Nanobody substitutions against a Berkelbacteria MBL fold metallo-hydrolase

A lysine on a glycine-rich loop is the landmark of this site on the target, an MBL fold metallo-hydrolase from a Berkelbacteria bacterium. The loop leads into a strand of alternating acidic and hydrophobic residues. All structures and outcomes here come from prediction, with no binding measured.

Target sequence: MQLTRTTDALAQVKTKQATLTLNDGITIKPDASVGSGAKTLPGPGEYEVADIFAEVSPDLAHFHAEDLTLAYLGHRKRAVTDDELGDLENVDVLLVAVDSENPDELAAITKLTAAIEPRIIVLIGADPTTFAKLRGTPPEVVETLKLSRKELPEEESLAYILK

Starting nanobody sequence: QVQLVESGGGSVQAGGSLRLSCAASGTKYSPNDYGWFRQAPGKEREGVAALEVIIDLKYYADSVKGRFTVSLDNAKNTVYLQMNSLKPEDTALYYCAANFGSSDLLHQPEGWDYWGQGTQVTVSA

Computed backbone of the complex, before any changes:
């Protein structure tokens, strides 16, 4: 699984069989060997395509692909509920879009990551210096993040910022 | 004229299974989207499952996830709904729907052009 930031989207998640484009919506484009075309997910519900399982709610999406679980939080306008925290409890990767100039948003995300304890934290649009102060450790800033089940940290969370 | 004919409805006890079928006919073109909807008495018609054929995308409403499976026999233009672990709350008139163009509203009745007459599913406690 490979994560990048694009000029046209907040994030792109590439698997062996498909590319997810994550912005205000979720678009899935299967690899040409699986099918041709792309589909924007029309709303909340459960979706299956190209060996990707997606569970979509109004403000949260949960993906299972390549033996990894990934939660996507776009720009949130409200706090995560207790029910949403329960849904996020066992994710491997937490992907969050933030406004890099809003320290209140980054502080809420830092608290959220402490509650969820994902193995990997991925931020889009976060200011590295502000996040380092709030978390107490600097994130790694990368253009491309490659992930696999075998390479996940065993007991700690690693934080990345996609540039 | 496009016709959608549902079959496989009936009565079953809670925990049982049913398989619904919907055959599309009356056109030389195959549908791009197939959908299953349901309507209980006094309630609005709600989306249950859908299949977009080109990329083999399947959609399920939260109320049926893990229990229902949509599938397609493309050679027969026939969509199926396998319903397992049925609950009394699943009791409804089940409708098949189809589109020949793309829809961005797979989960809402307004996103669908063609409808069947429905088949009754009754789940007793």
């Amino acid at each position: 699984m490979q994560l990048t930031r694009t000029t046209d989207a907040l994030a792109q998640v590439k698997t062996k069989q498909a590319t997810l484009t994550l912005n205000d919506g979720i678009t899935i484009k299967p690899d040409a060997s699986v099918g041709s075309g792309a589909k924007t997910l029309p709303g909340p519900g459960e979706y299956e395509v190209a060996d990707i399982f997606a569970e979509v709610s109004p403000d949260l999406a949960h993906f299972h692909a390549e033996d990894l679980t990934l939660a996507y939080l776009g720009h949130r306008k409200r706090a995560v509920t207790d029910d949403e925290l329960g849904d996020l409890e066992n994710v491997d990767v937490l992907l969050v879009a933030v406004d890099s100039e809003n320290p209140d948003e980054l502080a809420a995300i830092t608290k959220l990551t402490a509650a969820i304890e994902p193995r990997i934290i991925v931020l889009i649009g976060a200011d590295p210096t502000t996040f380092a102060k709030l978390r107490g450790t600097p994130p790694e800033v990368v253009e491309t993040l490659k992930l696999s089940r075998k390479e996940l940290p065993e007991e700690e969370s690693l934080a990345y910022i996609l540039k | 004229q496009v016709q959608l004919v549902e079959s496989g409805g009936g009565s079953v006890q809670a925990g049982g299974s049913l398989r619904l079928s919907c055959a599309a006919s009356g056109t030389k073109y195959s549908p791009n989207d197939y959908g299953w909807f349901r309507q209980a008495p006094g309630k609005e018609r709600e989306g249950v499952a859908a299949l977009e054929v080109i990329i083999d995308l399947k959609y399920y409403a939260d109320s049926v996830k893990g229990r229902f499976t949509v599938s397609l026999d493309n050679a027969k233009n026939t969509v199926y709904l396998q319903m397992n672990s049925l609950k009394p709350e699943d009791t409804a008139l089940y409708y098949c729907a189809a589109n020949f163009g793309s829809s961005d509203l797979l989960h809402q009745p307004e996103g669908w052009d063609y409808w069947g007459q429905g088949t009754q599913v009754t789940v007793s406690a």

Numbering is sequential along each chain, with no antibody scheme. The nanobody's CDR2 and adjoining framework lie along the target strand from Glu46 to Val49, while CDR3 meets the loop at Lys39 and Pro42. Each mutant is made from and compared with the reference, meaning the best design so far. Substitutions are always in the binder.

With leucine 57 to serine in CDR2 and leucine 105 to valine in CDR3, predicted binding trails the reference by a wide margin. Leu57 rests against target Lys39 and Val49, whereas Leu105 has no consistent contact. The mutant has no reliable placement on the target. Lost hydrophobic contact at 57 is a plausible cause, but the pair does not separate the two effects.

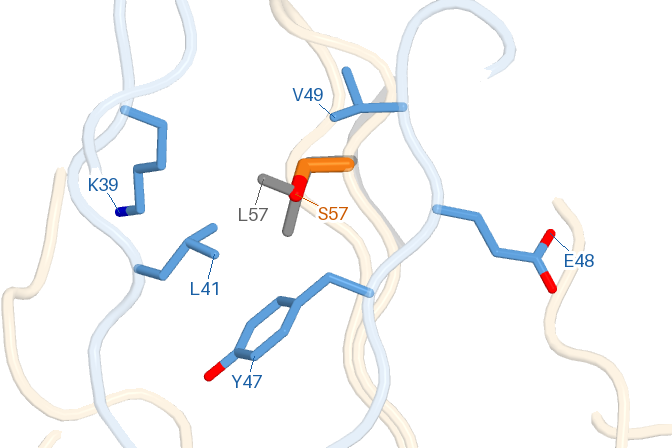
Leucine 57 to serine, overlaid on the reference pose near Lys39 and Val49, with the old side chain gray, the new one orange and target residues blue. These views use one predicted model apiece and draw its polar contacts as dashes; the text counts only contacts that most of the models share.

The CDR2 mutant lysine 58 to glycine is predicted to be a far worse binder than the reference. Lys58 makes a main-chain hydrogen bond with target Glu48, and the mutant finds no dependable pose. Glycine has the atoms for that bond, but its flexibility may loosen the pairing of the strands.

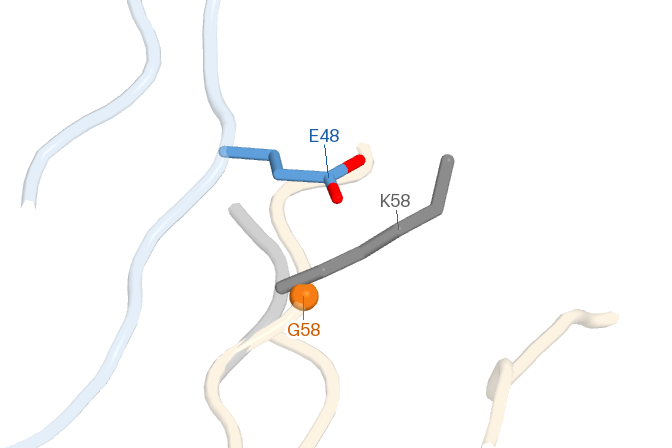
Lysine 58 to glycine, overlaid on the reference pose beside target Glu48.

After glutamate 52 to aspartate in CDR2, the binder is expected to show a large gain in affinity. Glu52 only grazes target Lys39, while Asp52 sits against it and forms a salt bridge. The charge is unchanged, so the shorter side chain probably places its carboxylate better. This mutant becomes the reference.

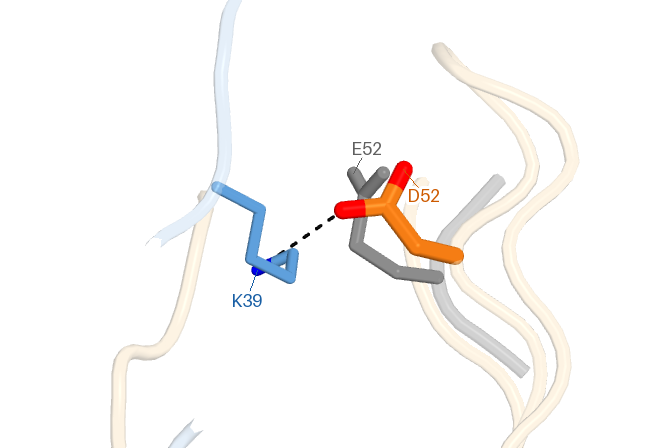
Glutamate 52 to aspartate, with target Lys39.

The predicted effect of leucine 57 to isoleucine is strongly detrimental. The leucine's contacts with target Lys39 and Val49 give way to an uncertain pose. These side chains are isomers, so shape seems to matter here, and branching next to the backbone may fit poorly.

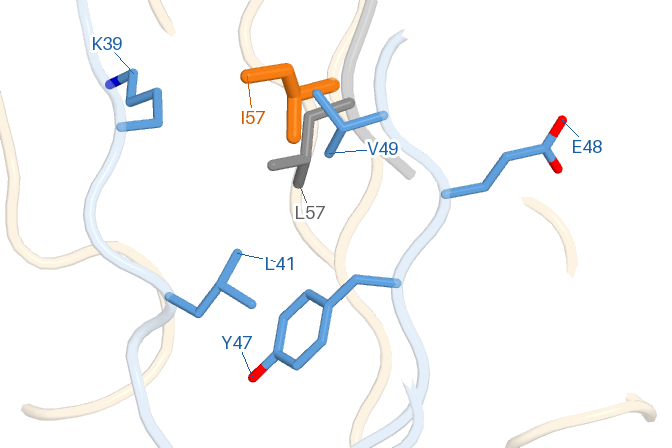
Leucine 57 to isoleucine, with target Lys39, Tyr47 and Val49.

For leucine 57 to lysine, the computed effect on binding is highly unfavorable. No convincing complex emerges. Lysine would put a positive charge beside target Lys39 and replace the branched hydrocarbon that meets Val49.

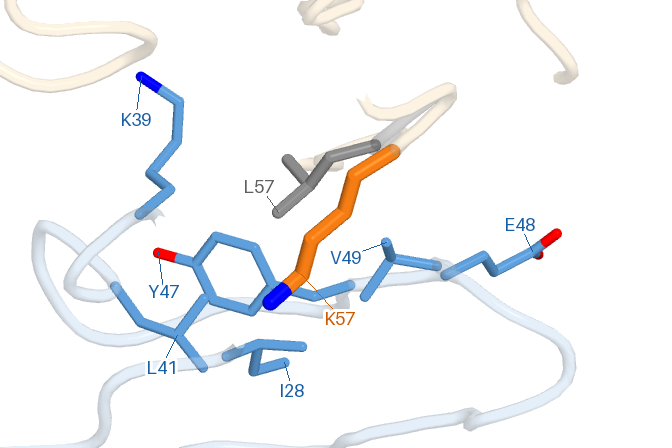
Leucine 57 to lysine, overlaid on the reference pose near target Lys39 and Val49.

The prediction for leucine 57 to serine on its own is, in short, much worse. The binder again lacks a settled pose, so this substitution is damaging without any change at 105. Serine is probably too small and polar to cover target Lys39 and Val49.

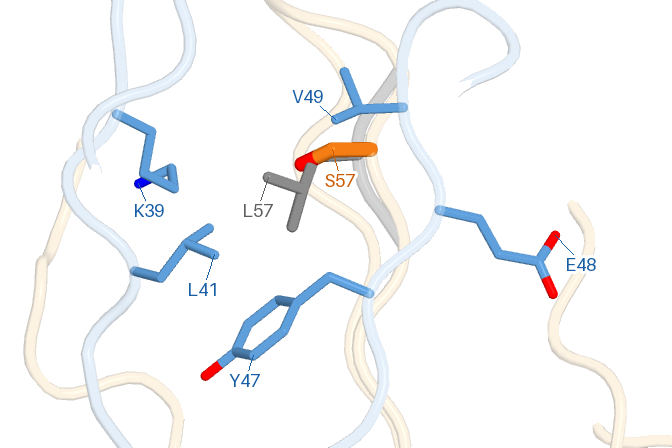
Leucine 57 to serine, overlaid on the reference pose near target Lys39, Leu41 and Val49.

With tyrosine 59 to proline in CDR2, modelled binding falls far below that of the reference. Tyr59 lies against target Tyr47, and the mutant cannot be placed with confidence. Proline removes the aromatic ring and may also distort the backbone between binder residues 58 and 60, both hydrogen-bonded to the target strand.

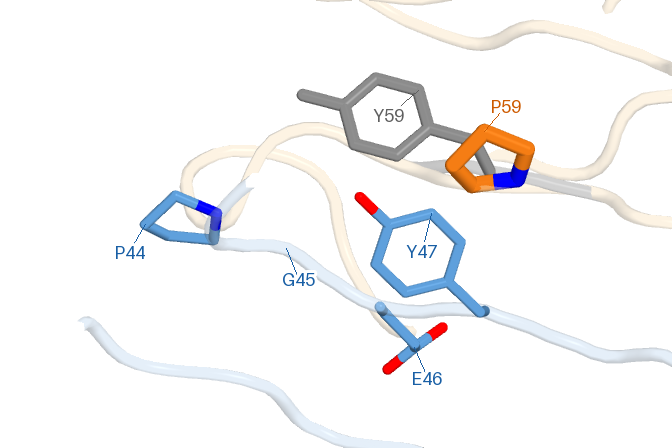
Tyrosine 59 to proline, overlaid on the reference pose near target Glu46 and Tyr47.

Aspartate 52 to glutamine gives a much poorer predicted binder. Neutral glutamine cannot keep the salt bridge to target Lys39, and the pose becomes unreliable. Together with the glutamate result, this suggests that both negative charge and short reach count.

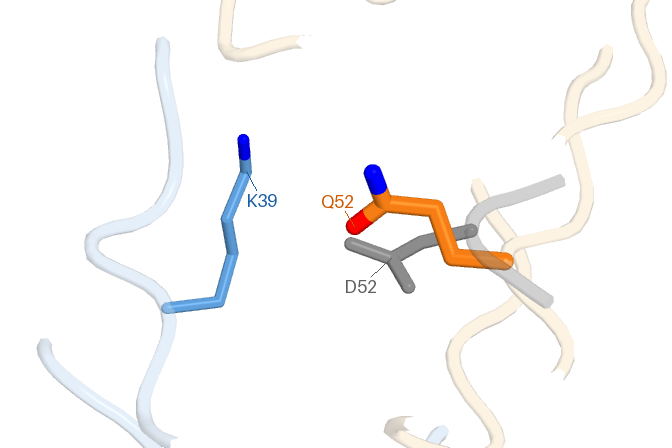
Aspartate 52 to glutamine, with target Lys39.

After histidine 107 to arginine in CDR3, a loss in affinity is expected. His107 rests on target Pro42. Arg107 keeps that contact, adds Gly43 and hydrogen-bonds to the Pro42 backbone, while binder Leu106 also reaches Pro42. These added contacts do not explain the decline.

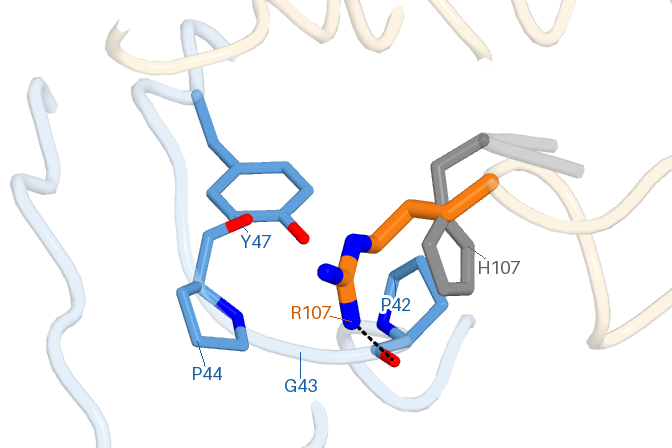
Histidine 107 to arginine, with target Pro42 and Gly43.

Lysine 58 to arginine, combined with aspartate 104 to glutamate in CDR3, has essentially no predicted effect on affinity. Arg58 retains the main-chain bond to target Glu48. Asp104 brushes Pro42, and Glu104 only brushes Thr40 and Pro42. Both substitutions conserve charge and appear tolerated, but neither is kept.

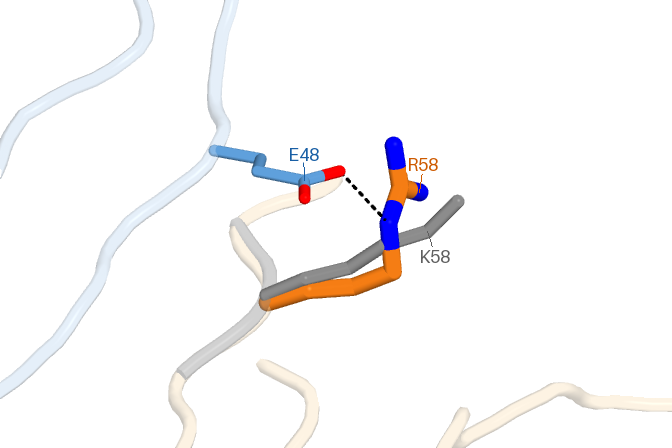
Lysine 58 to arginine, with target Glu48.

For isoleucine 55 to valine with lysine 58 to aspartate, both in CDR2, the modelled effect is very unfavorable. Ile55 nestles against target Pro30, Gly37 and Lys39, Lys58 pairs with Glu48, and the mutant has no trustworthy pose. Valine offers less hydrophobic surface and aspartate brings negative charge to an acidic strand, so either could be responsible.

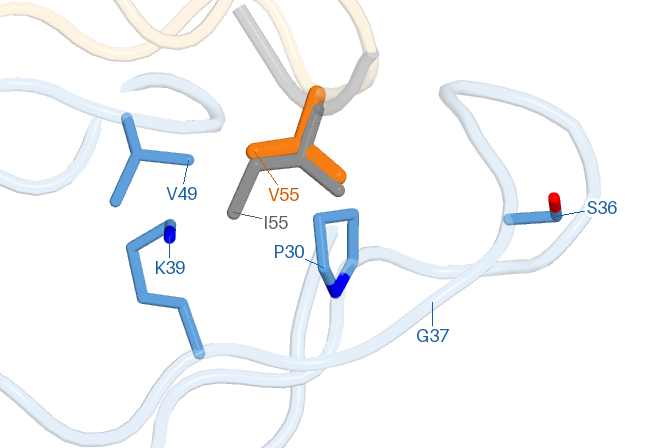
Isoleucine 55 to valine, overlaid on the reference pose near target Pro30, Gly37 and Lys39.

In a word, the prediction for leucine 106 to isoleucine in CDR3 is neutral. Leu106 contacts target Lys39, and Ile106 contacts Pro42 instead. One nonpolar contact seems to replace another, and the reference stands.

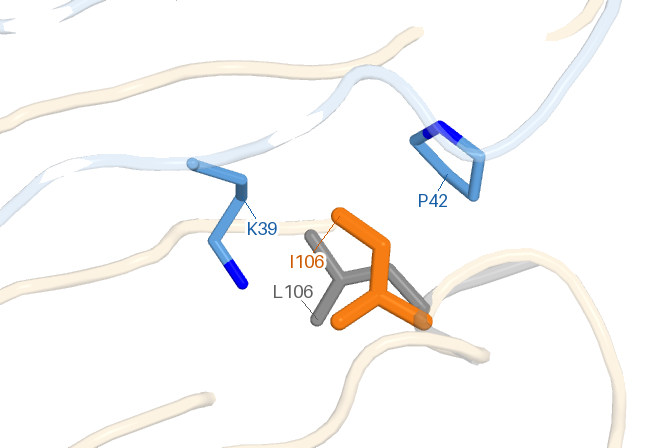
Leucine 106 to isoleucine, with target Lys39 and Pro42.

With leucine 57 to asparagine and serine 103 to asparagine in CDR3, predicted binding lags far behind the reference. Leu57 covers target Lys39 and Val49, and Ser103 makes a backbone-mediated hydrogen bond with Lys39. The mutant's position is unresolved. Earlier results make 57 the likelier cause, leaving the effect at 103 unknown.

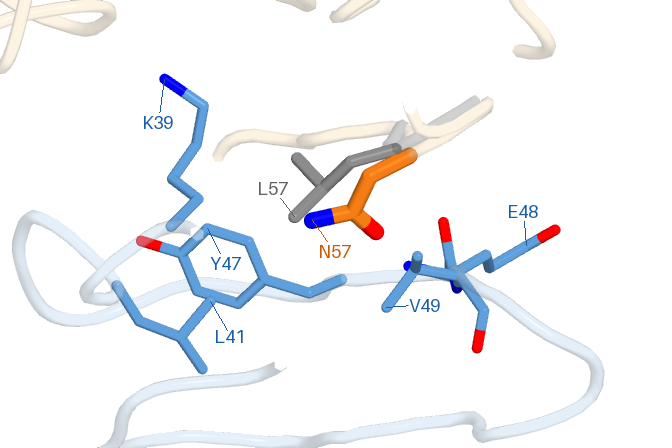
Leucine 57 to asparagine, overlaid on the reference pose near target Lys39 and Val49.

The histidine 107 to asparagine mutant is predicted to be a better binder than the reference. Both side chains lie against target Pro42, so the contacts offer no clear reason. Given the arginine result, a compact, uncharged residue may suit this spot. This mutant becomes the reference.

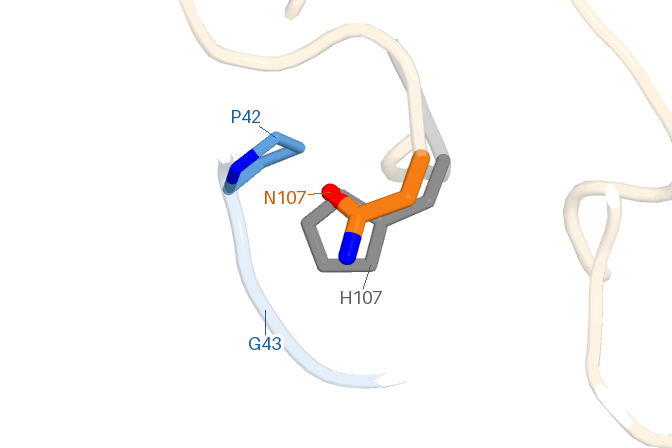
Histidine 107 to asparagine, with target Pro42 and Gly43.

After leucine 57 to tyrosine and leucine 106 to tyrosine, a large loss in affinity is expected. Both leucines touch target Lys39, with Leu57 also meeting Val49, and the mutant yields no credible pose. The rings may crowd the lysine, though neither substitution is tested alone.

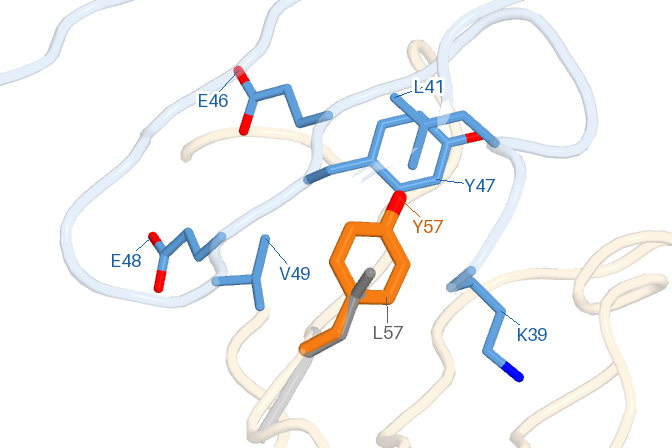
Leucine 57 to tyrosine, overlaid on the reference pose near target Lys39, Tyr47 and Val49.

The computed effect of aspartate 56 to tyrosine in CDR2 is severely detrimental. Asp56 makes only glancing contact with target Glu48 and Val49, which does not account for the mutant's uncertain placement. Aspartate often stabilizes turns, and it may hold the loop that presents binder Ile55 and Leu57.

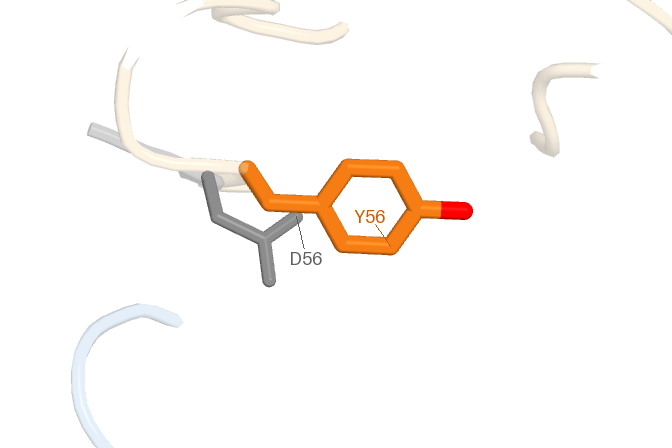
Aspartate 56 to tyrosine, overlaid on the reference pose, with no target residue close enough to draw.

For isoleucine 54 to serine in CDR2, the predicted effect on binding is negligible. Ile54 skims target Gly35 and Ser36. Ser54 forms a main-chain hydrogen bond with Ser36, and binder Leu57 gains contact with Tyr47. The isoleucine side chain appears dispensable, but the new contacts bring no evident benefit and the reference is unchanged.

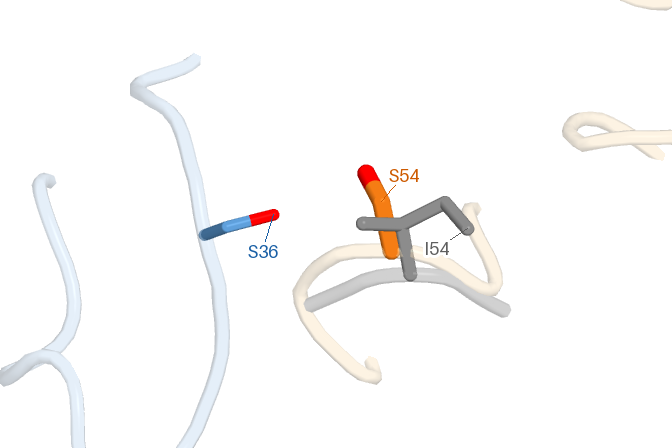
Isoleucine 54 to serine, with target Ser36.

The prediction for isoleucine 54 to arginine with leucine 106 to isoleucine is, in a word, better. Where Ile54 makes only light contact, Arg54 forms a main-chain bond with target Ser36 and another hydrogen bond to its backbone, although it brings like charge near Lys39. Residue 106 again shifts from Lys39 to Pro42. Ile106 alone was neutral in an earlier reference, which points toward arginine without isolating it. Both substitutions are kept.

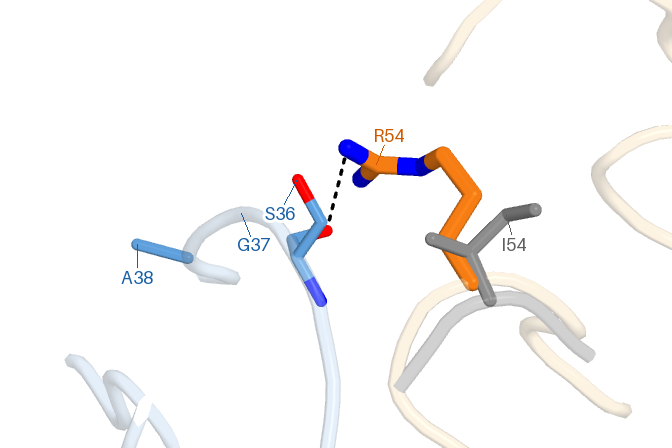
Isoleucine 54 to arginine, with target Ser36, Gly37 and Ala38.

This last mutant is the best design overall, carrying Asp52, Arg54, Ile106 and Asn107. It has a confidently modelled interface and is predicted to bind far better than the starting nanobody.

Final sequence: QVQLVESGGGSVQAGGSLRLSCAASGTKYSPNDYGWFRQAPGKEREGVAALDVRIDLKYYADSVKGRFTVSLDNAKNTVYLQMNSLKPEDTALYYCAANFGSSDLINQPEGWDYWGQGTQVTVSA

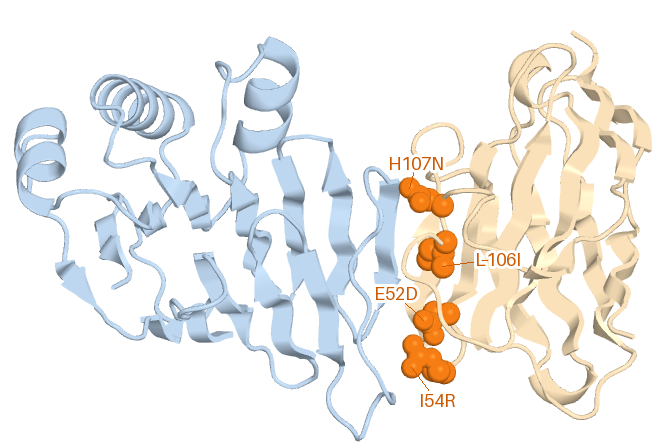
The final complex, with the target pale blue, the binder pale orange and the side chains that differ from the start as orange spheres.

The predictions favor a binder that surrounds target Lys39 and pairs with the neighboring strand. At the lysine, they favor a short acid, Asp52, alongside the hydrophobic Ile55 and Leu57 and the hydrogen bond from Ser103. Leucine at 57, which also covers target Val49, outperforms every replacement tried. Along the strand, the favored designs keep main-chain bonds from binder 58 and Tyr60 to target Glu48 and Glu46, with lysine or arginine at 58. They also keep aromatic Tyr59 against target Tyr47 and framework Lys65 salt-bridged to target Glu55.

At the edges, the predictions favor compact Asn107 on target Pro42, accept leucine or isoleucine at 106, and support Arg54 near target Ser36, tested only with Ile106. They argue against glutamine or glutamate at 52, tyrosine at 56, glycine at 58, proline at 59 and arginine at 107, and against judging a substitution by its added contacts alone.